Interviewer: What is the target, and where does the binder sit?

Designer: The target is probable prefoldin subunit 6. An 89-residue minibinder lays a strand along the edge of its beta hairpin and reaches onto the neighboring helices. Every structure and binding verdict here comes from computation, and none from experiment.

Interviewer: The target sequence is: MVEEIQNKIQLEVDKYKAVQKDYHKALTQRQQLDGQLNENTAVKQELDLLQANAEVFKLIGPVLVKQDVEDAKQNVAKRMDYIRSELKRIDDMITSLDKKQDTHRETISKLQQQFQQIQPKN

The starting binder is: SELEELIAALEEVLEEAEDDDNEDLTAKSVIKKVAEIFRKYGEVMRAVNFNGDGYLIIPSGDDDDDEEEKIKRVARFIRRIINILRQNQ

Structure prediction before any mutation:
Amino acid sequence: MVEEIQNKIQLEVDKYKAVQKDYHKALTQRQQLDGQLNENTAVKQELDLLQANAEVFKLIGPVLVKQDVEDAKQNVAKRMDYIRSELKRIDDMITSLDKKQDTHRETISKLQQQFQQIQPKN
Amino acid sequence: SELEELIAALEEVLEEAEDDDNEDLTAKSVIKKVAEIFRKYGEVMRAVNFNGDGYLIIPSGDDDDDEEEKIKRVARFIRRIINILRQNQ
């Protein structure tokens, strides 16, 4: 009985730590995606201001490859749309992980309360 | 490390590109130096995703003011690449 509650507490703490790790990882991923969106937005603004005969290159691995300007505009716009959809996905994941943390904290609190009720004052 | 060597080499070119005293400097010469550095450190370059930061945009124009602007664009590109590389340290 006492050993069962202690095992349940430990199991729930382990689950809470795993969710907490995933939550912080998701926050880091969100920050990276937000930075990528800002950089692609700046590139899109520059591409939209181009005059005739401007040259556009893209770094692919170690190589700068000349690009068609209209293709570059489309590719950057598509990349921005992808990043926006990924930000929505990661924000939903962060919300879900936050709720899981709350649930695990609540379960731990209830189990700790049950444990104290079983143990008389020494 | 190869990443630190790559960053140091790019910083050296960036410092040269931002030096107002180098009247023989052209955007093409700076791009050539950077391309040689990228090739030398190809393994590191292939491991990093530059996405939108990997775009280099060179405006048109033939006079000295246009050339100075082209060099500034290349310098800004180099700085963006260095920043991304540092995030992977």
């Amino acid at each position: 009985m006492v050993e069962e509650i202690q095992n349940k507490i430990q199991l729930e703490v382990d689950k809470y730590k795993a969710v907490q790790k995933d939550y912080h990882k998701a926050l880091t991923q969100r920050q990276q995606l937000d930075g990528q969106l800002n950089e692609n937005t700046a590139v899109k603004q520059e591409l939209d201001l181009l005059q005739a005969n401007a040259e556009v290159f893209k770094l692919i691995g170690p190589v700068l490859v000349k690009q068609d300007v209209e293709d570059a505009k489309q590719n950057v716009a598509k990349r921005m749309d992808y990043i926006r959809s990924e930000l929505k996905r990661i924000d939903d994941m962060i919300t879900s992980l936050d709720k899981k943390q709350d649930t695990h904290r609540e379960t731990i609190s209830k189990l700790q309360q049950q444990f104290q009720q079983i143990q008389p004052k020494n | 490390s190869e990443l630190e060597e790559l960053i140091a080499a790019l910083e050296e070119v960036l410092e040269e590109a931002e030096d107002d005293d180098n009247e023989d400097l052209t955007a093409k010469s700076v791009i050539k130096k950077v391309a040689e550095i990228f090739r030398k450190y190809g393994e590191v370059m292939r491991a990093v995703n530059f996405n939108g930061d990997g775009y280099l945009i060179i405006p048109s124009g033939d006079d000295d003011d246009d050339e100075e602007e082209k060099i500034k664009r290349v310098a800004r590109f180099i700085r963006r690449i260095i920043n991304i590389l540092r995030q992977n340290q």

How do they fit together?

Designer: Binder G54, L56 and I58 form backbone hydrogen bonds with target L59, F57 and E55. Between them, binder Y55 and I57 point toward the target's helices, while the binder's own helices cover target L59, P62 and L64.

Interviewer: Binder loop residue S60 hydrogen-bonds to the backbone of target A52 and touches N53. Does S60→A bind better or worse than the starting design?

Designer: Neither; it's predicted to be about the same, so serine stays. Alanine keeps the contact with target N53, and the lost hydrogen bond appears to matter little.

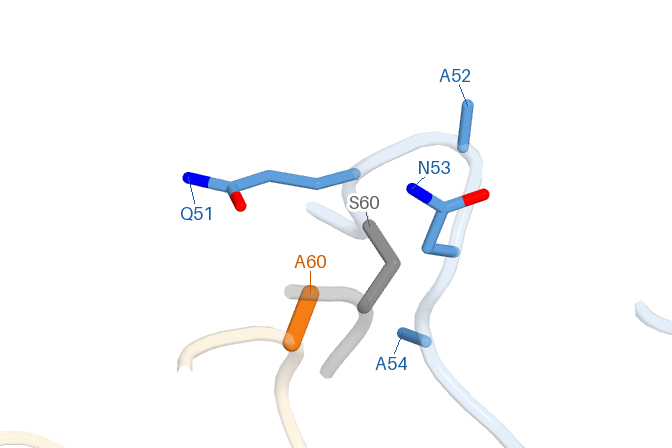
S60→A near target Q51, A52, N53 and A54, with the old side chain gray, the new one orange and target residues blue. Each close-up shows one of several predicted models, with close polar atoms joined by dashes; only those that persist from model to model count as bonds in the text.

Interviewer: On the binder's strand, I57 rests against target E46, L47, L50 and V56. Does I57→M cost us anything?

Designer: No, it gains predicted binding and becomes the running best. Methionine meets the same residues, while binder S60 gains hydrogen bonds to target Q51 and N53, and binder N51 settles against target R79. A flexible, unbranched chain may fit this largely hydrophobic pocket more comfortably.

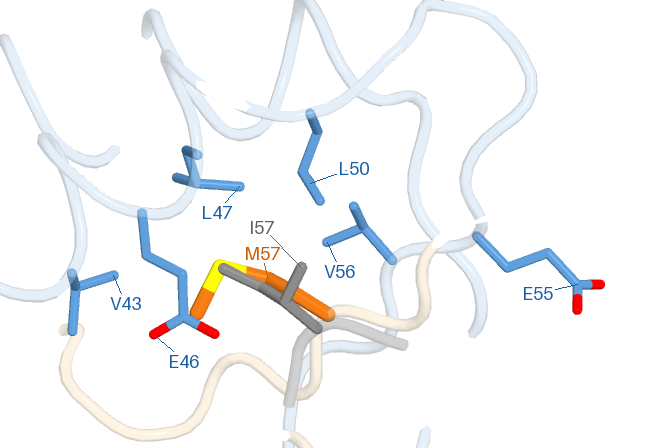
I57→M among target V43, E46, L47, L50, E55 and V56.

Interviewer: Binder L25 lies in a loop with no lasting target contact. Does L25→V bind more tightly than the running best?

Designer: No, modelled binding is essentially unchanged, and leucine stays. Valine doesn't reach the target either, which probably explains it.

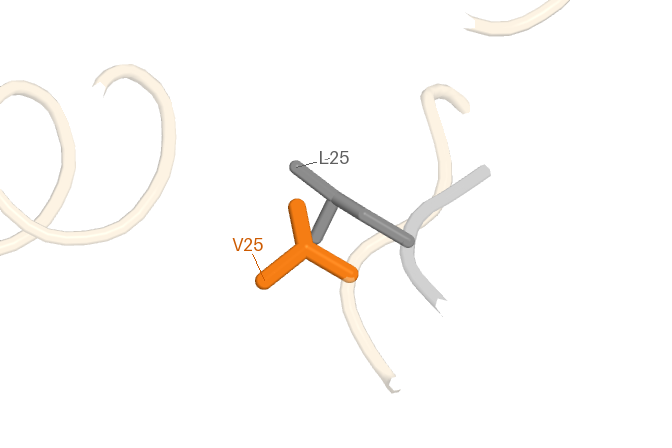
L25→V, with no target residue close enough to draw.

Interviewer: G42, in the binder's third helix, just grazes target P62. Is G42→A better or worse?

Designer: About the same in the prediction, so it isn't kept. The added methyl group rests on target P62, apparently too small a gain to matter.

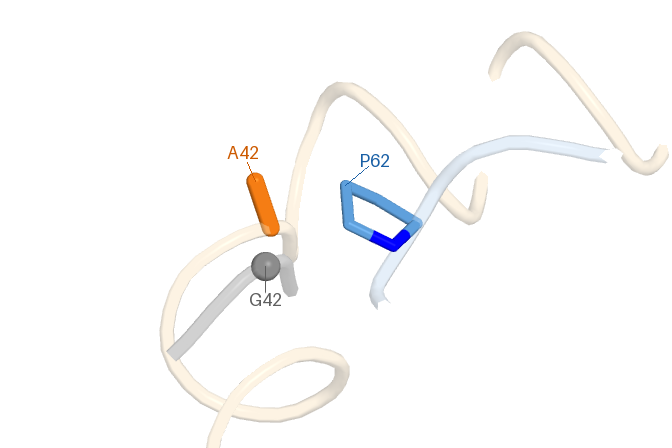
G42→A beside target P62.

Interviewer: R76, in the binder's fourth helix, lies against target E46 and forms a salt bridge with it. Is there a cost to R76→Y?

Designer: No cost; computed binding holds, though arginine stays. Tyrosine makes no stable target contact, and binder N51 and D53 lose their hydrogen bonds to target R79 and N40. The salt bridge seems dispensable.

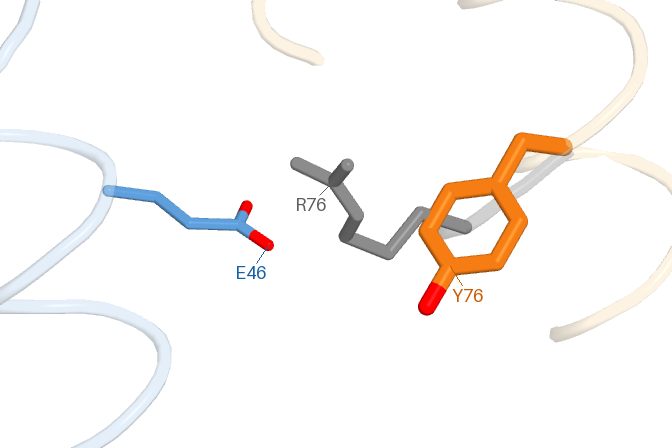
R76→Y beside target E46.

Interviewer: Binder G54, just before the strand, pairs its backbone with target L59. Does G54→R tighten binding?

Designer: No, predicted binding hardly moves, and glycine remains. Arginine keeps the pairing, leans on target L59 and forms a salt bridge with E39. Binder D53 now pairs with target K58, but hydrogen bonds to target N40 and R79 disappear, so gains and losses may cancel.

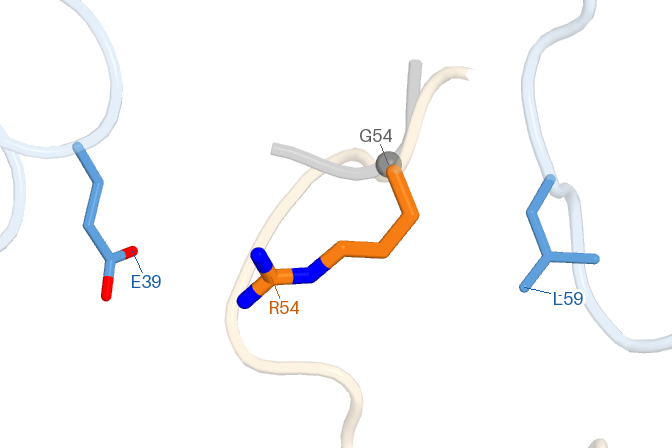
G54→R with target E39 and L59.

Interviewer: F38, in the binder's second helix, covers target L59 and P62. If I'm considering ordering F38→P, should I expect better or worse binding?

Designer: Neither; it's expected to bind similarly and isn't carried forward. Proline touches only target P62, while binder A35 picks up target L64. Proline usually strains a helix, and the contacts don't fully explain this tolerance.

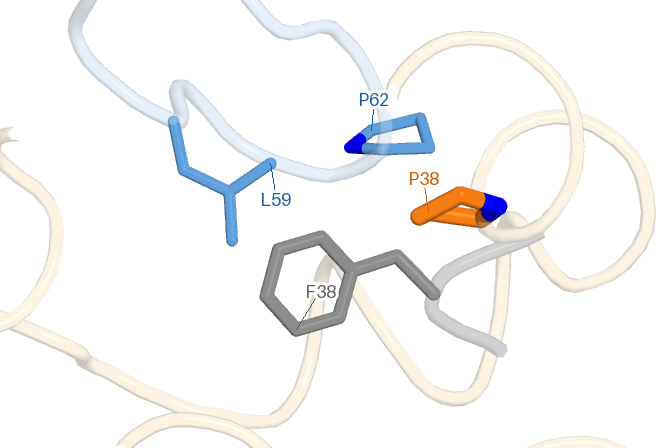
F38→P with target L59 and P62.

Interviewer: I81, in the binder's fourth helix, also touches target L59. Does I81→W cost us binding?

Designer: Yes, predicted binding drops, so isoleucine stays. Tryptophan lies on target L64 instead, and binder N51 and D53 lose their hydrogen bonds to target R79 and N40. The large ring may not fit where isoleucine does, nudging the rest of the interface.

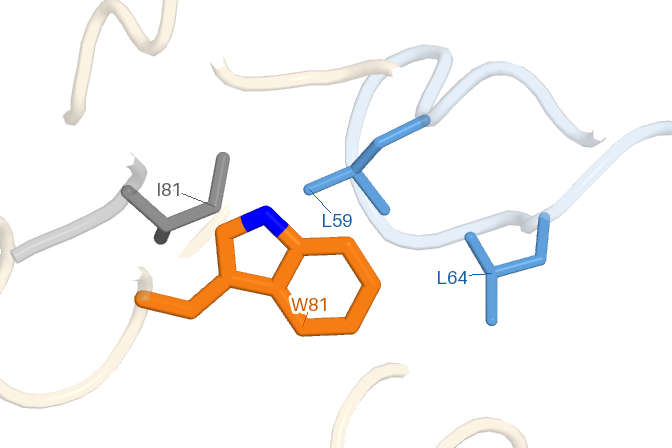
I81→W with target L59 and L64.

Interviewer: On the same helix, binder F77 touches target L64 in the running best. Does F77→S bind more tightly?

Designer: No, modelled binding is much the same, and phenylalanine stays. Serine loses touch with the target, but binder F38 reaches target L64 and binder I31 reaches target F57. Those neighbors may compensate for the missing ring.

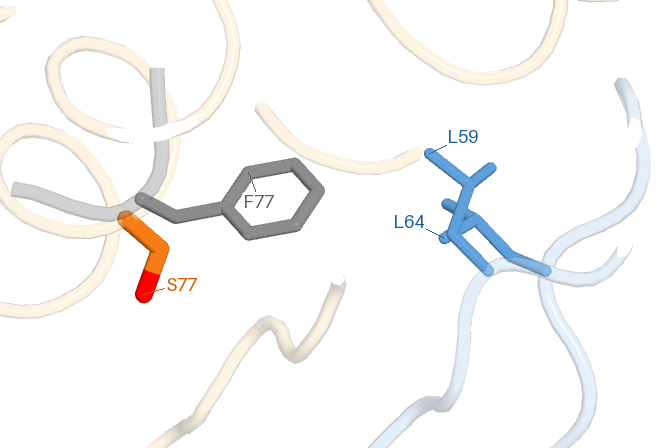
F77→S near target L59 and L64.

Interviewer: Binder strand residue L56 pairs with the backbone of target F57, and its side chain touches F57 and L64. Better or worse with L56→Y?

Designer: Worse; predicted binding falls, and leucine stays. The binder shifts, putting tyrosine against target V43, V56, K58, A72 and V76, where binder Y55 normally sits. Binder Y55 and M57 now pair with target L59 and F57, so the strand has slipped by a residue. The new tyrosine may compete for its neighbor's pocket, favoring a poorer alignment.

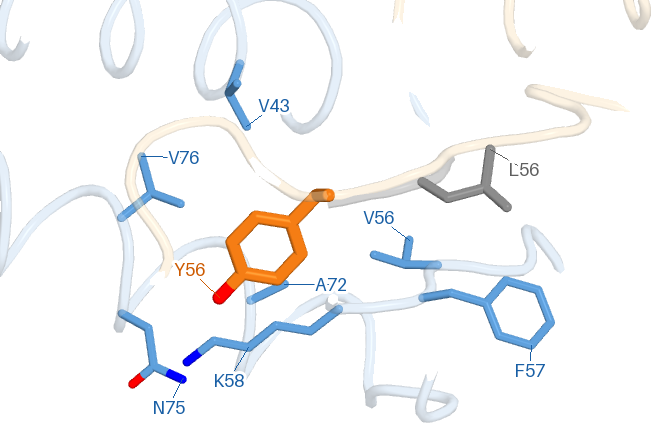
L56→Y with target V43, V56, F57, K58, A72, N75 and V76.

Interviewer: Binder loop residue D53 hydrogen-bonds to target N40. Do we give up any binding with D53→T?

Designer: No, computed binding improves, and this variant, which also carries M57, becomes the running best. Threonine nestles against target E39, N40 and V43, although binder N51 loses contacts with target R79. Removing a negative charge near target E39 probably helps, as may offering a methyl group to V43.

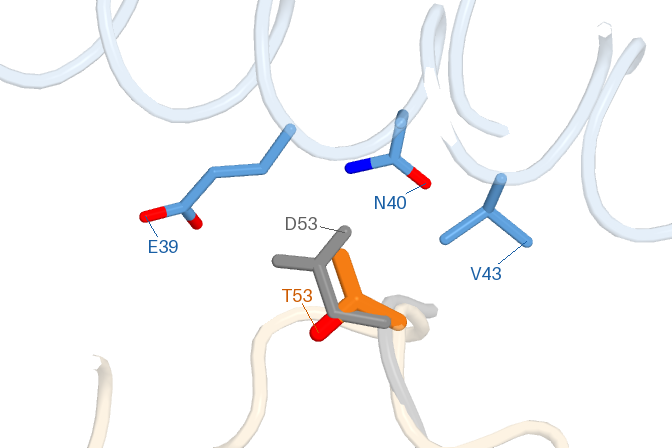
D53→T with target E39, N40 and V43.

Interviewer: Farther along the binder's strand, I58 pairs its backbone with target E55. Does I58→H bind more tightly?

Designer: No, it's predicted to bind more weakly, so isoleucine stays. Histidine keeps the pairing and touches target F57, but binder L56 loses its side-chain contact with that ring. A polar imidazole may be a poor substitute for leucine there.

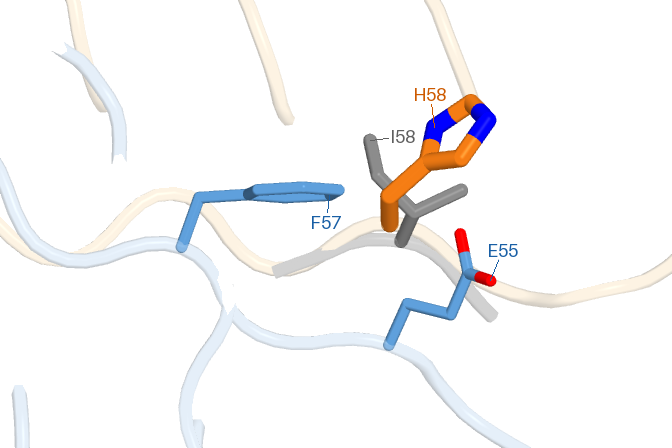
I58→H with target E55 and F57.

Interviewer: Binder loop residue G52 only brushes target N40, V76 and R79. Does G52→W bind better or worse than the running best?

Designer: Far worse; predicted binding drops sharply, and glycine stays. Tryptophan lands on target V43 and the binder repositions, pulling its F38 off target P62 and its M45 off target L59 and P62. New contacts, such as binder F50 with target E39, don't make up for it. The loop probably lacks room for the ring, or needs glycine's backbone freedom.

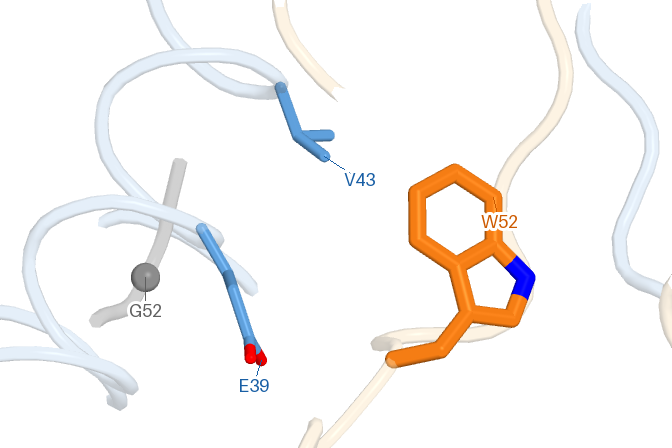
G52→W near target E39 and V43, with the old binder laid onto the new pose.

Interviewer: R39, in the binder's second helix, makes glancing contact with target P62. Does R39→W cost anything?

Designer: No, modelled binding holds, but the mutation isn't kept. Tryptophan covers target P62 and V63 while binder I81 leaves target L59, possibly an even trade.

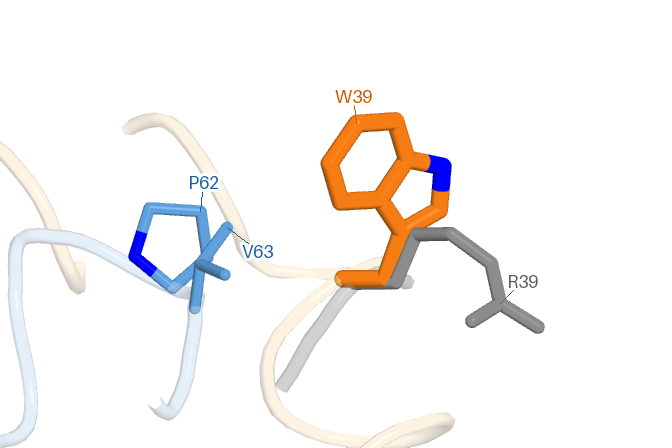
R39→W with target P62 and V63.

Interviewer: Back to binder L56, which pairs with target F57 and lies against F57 and L64. Is binding tighter with L56→A?

Designer: No, it's essentially unchanged in the prediction, and leucine remains. Alanine loses the side-chain contacts but keeps the backbone pairing. Binder F38 reaches target L64, and binder K28 forms a salt bridge with target E55. Set beside the tyrosine variant, this suggests strand alignment matters more here than leucine's packing.

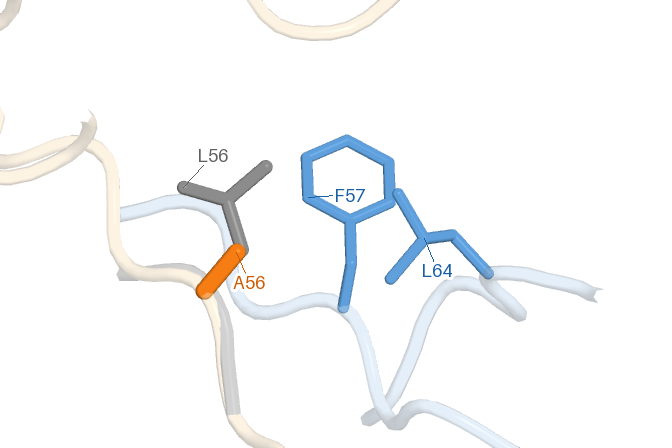
L56→A with target F57 and L64.

Interviewer: Binder F38 still covers target L59 and P62. Would F38→L be better or worse?

Designer: Neither, by the prediction, so phenylalanine stays. Leucine keeps target P62 and gives up L59, as proline does. The aromatic ring seems optional, perhaps because other binder residues also cover target L59.

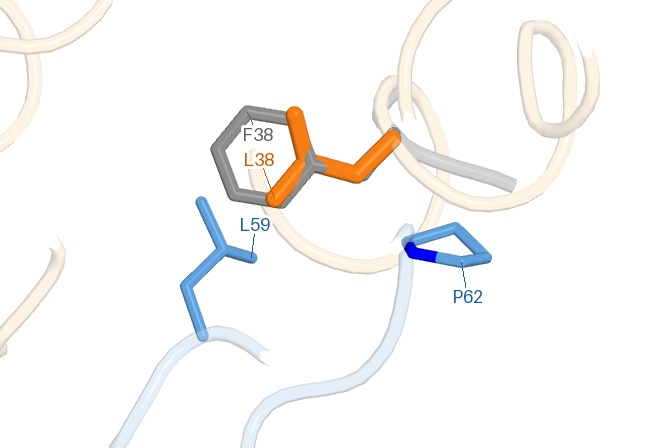
F38→L with target L59 and P62.

Interviewer: I31, in the binder's second helix, scarcely reaches target L64. Is any binding lost with I31→V?

Designer: No, computed binding holds, and isoleucine remains. Valine skims target L64 in the same way, so the trimmed carbon probably contributes little.

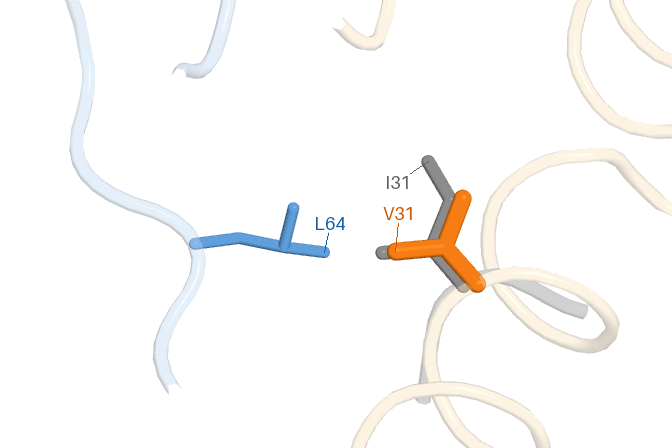
I31→V near target L64.

Interviewer: In the running best, binder R76 simply rests against target E46. Does R76→K bind more tightly?

Designer: No, expected binding is about the same, and arginine stays. Lysine keeps the contact and forms a salt bridge with target E46. As with tyrosine, charge pairing at this position seems to make little difference.

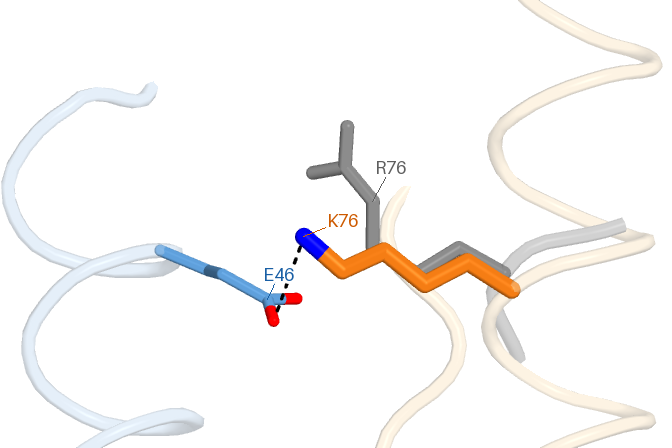
R76→K beside target E46.

Interviewer: What about L56→M, at the binder strand position that pairs with target F57 and touches F57 and L64? Better or worse?

Designer: Neither; predicted binding is similar, so leucine stays. Methionine preserves both the pairing and the side-chain contacts, which fits the idea that this position tolerates change while the strand stays aligned.

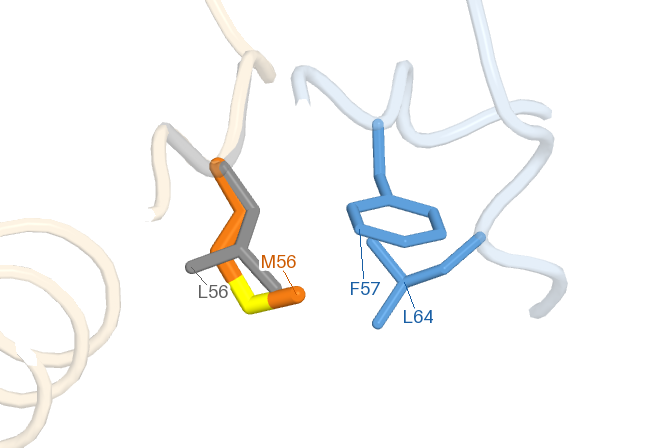
L56→M with target F57 and L64.

Interviewer: Which design is the best overall?

Designer: The one carrying I57→M and D53→T. It's predicted to bind far better than the start, and its modelled interface is a confident one.

Its sequence is: SELEELIAALEEVLEEAEDDDNEDLTAKSVIKKVAEIFRKYGEVMRAVNFNGTGYLMIPSGDDDDDEEEKIKRVARFIRRIINILRQNQ

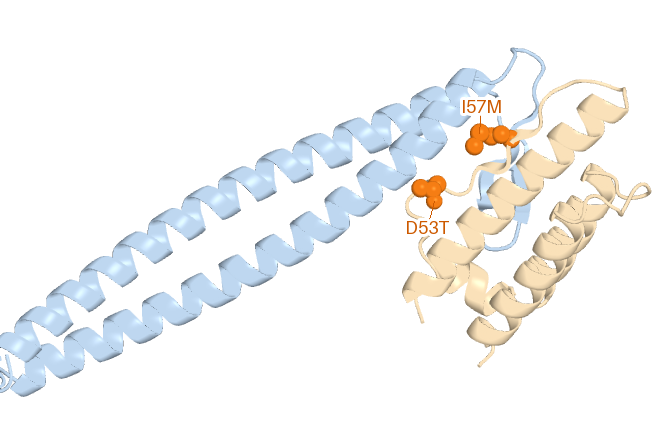
The whole final complex, with the target pale blue, the binder pale orange and the side chains from I57→M and D53→T as orange spheres.

Interviewer: So what does this target want from a binder?

Designer: The predictions favor a strand held in register, with the backbone at binder positions 54, 56 and 58 paired to target L59, F57 and E55. On one face, binder Y55 sits among target V43, V56, K58, A72 and V76, though no mutation tests it directly. Beside it, methionine is favored over isoleucine at binder 57, against target E46, L47, L50 and V56. At binder 53, neutral threonine is favored over aspartate next to target E39 and V43.

On the other face, the binder's helices give hydrophobic cover to target L59, P62 and L64. That cover looks shared, since binder F38 or F77 can each shrink without predicted loss. Extra contact with target P62, or new salt bridges from binder 54 or 76, brings no clear gain.

The predictions favor keeping glycine at binder 52, isoleucine at 58 and 81, and a nonaromatic, nonpolar residue at 56. They argue against tyrosine at 56, histidine at 58, tryptophan at 81 and, most strongly, tryptophan at 52.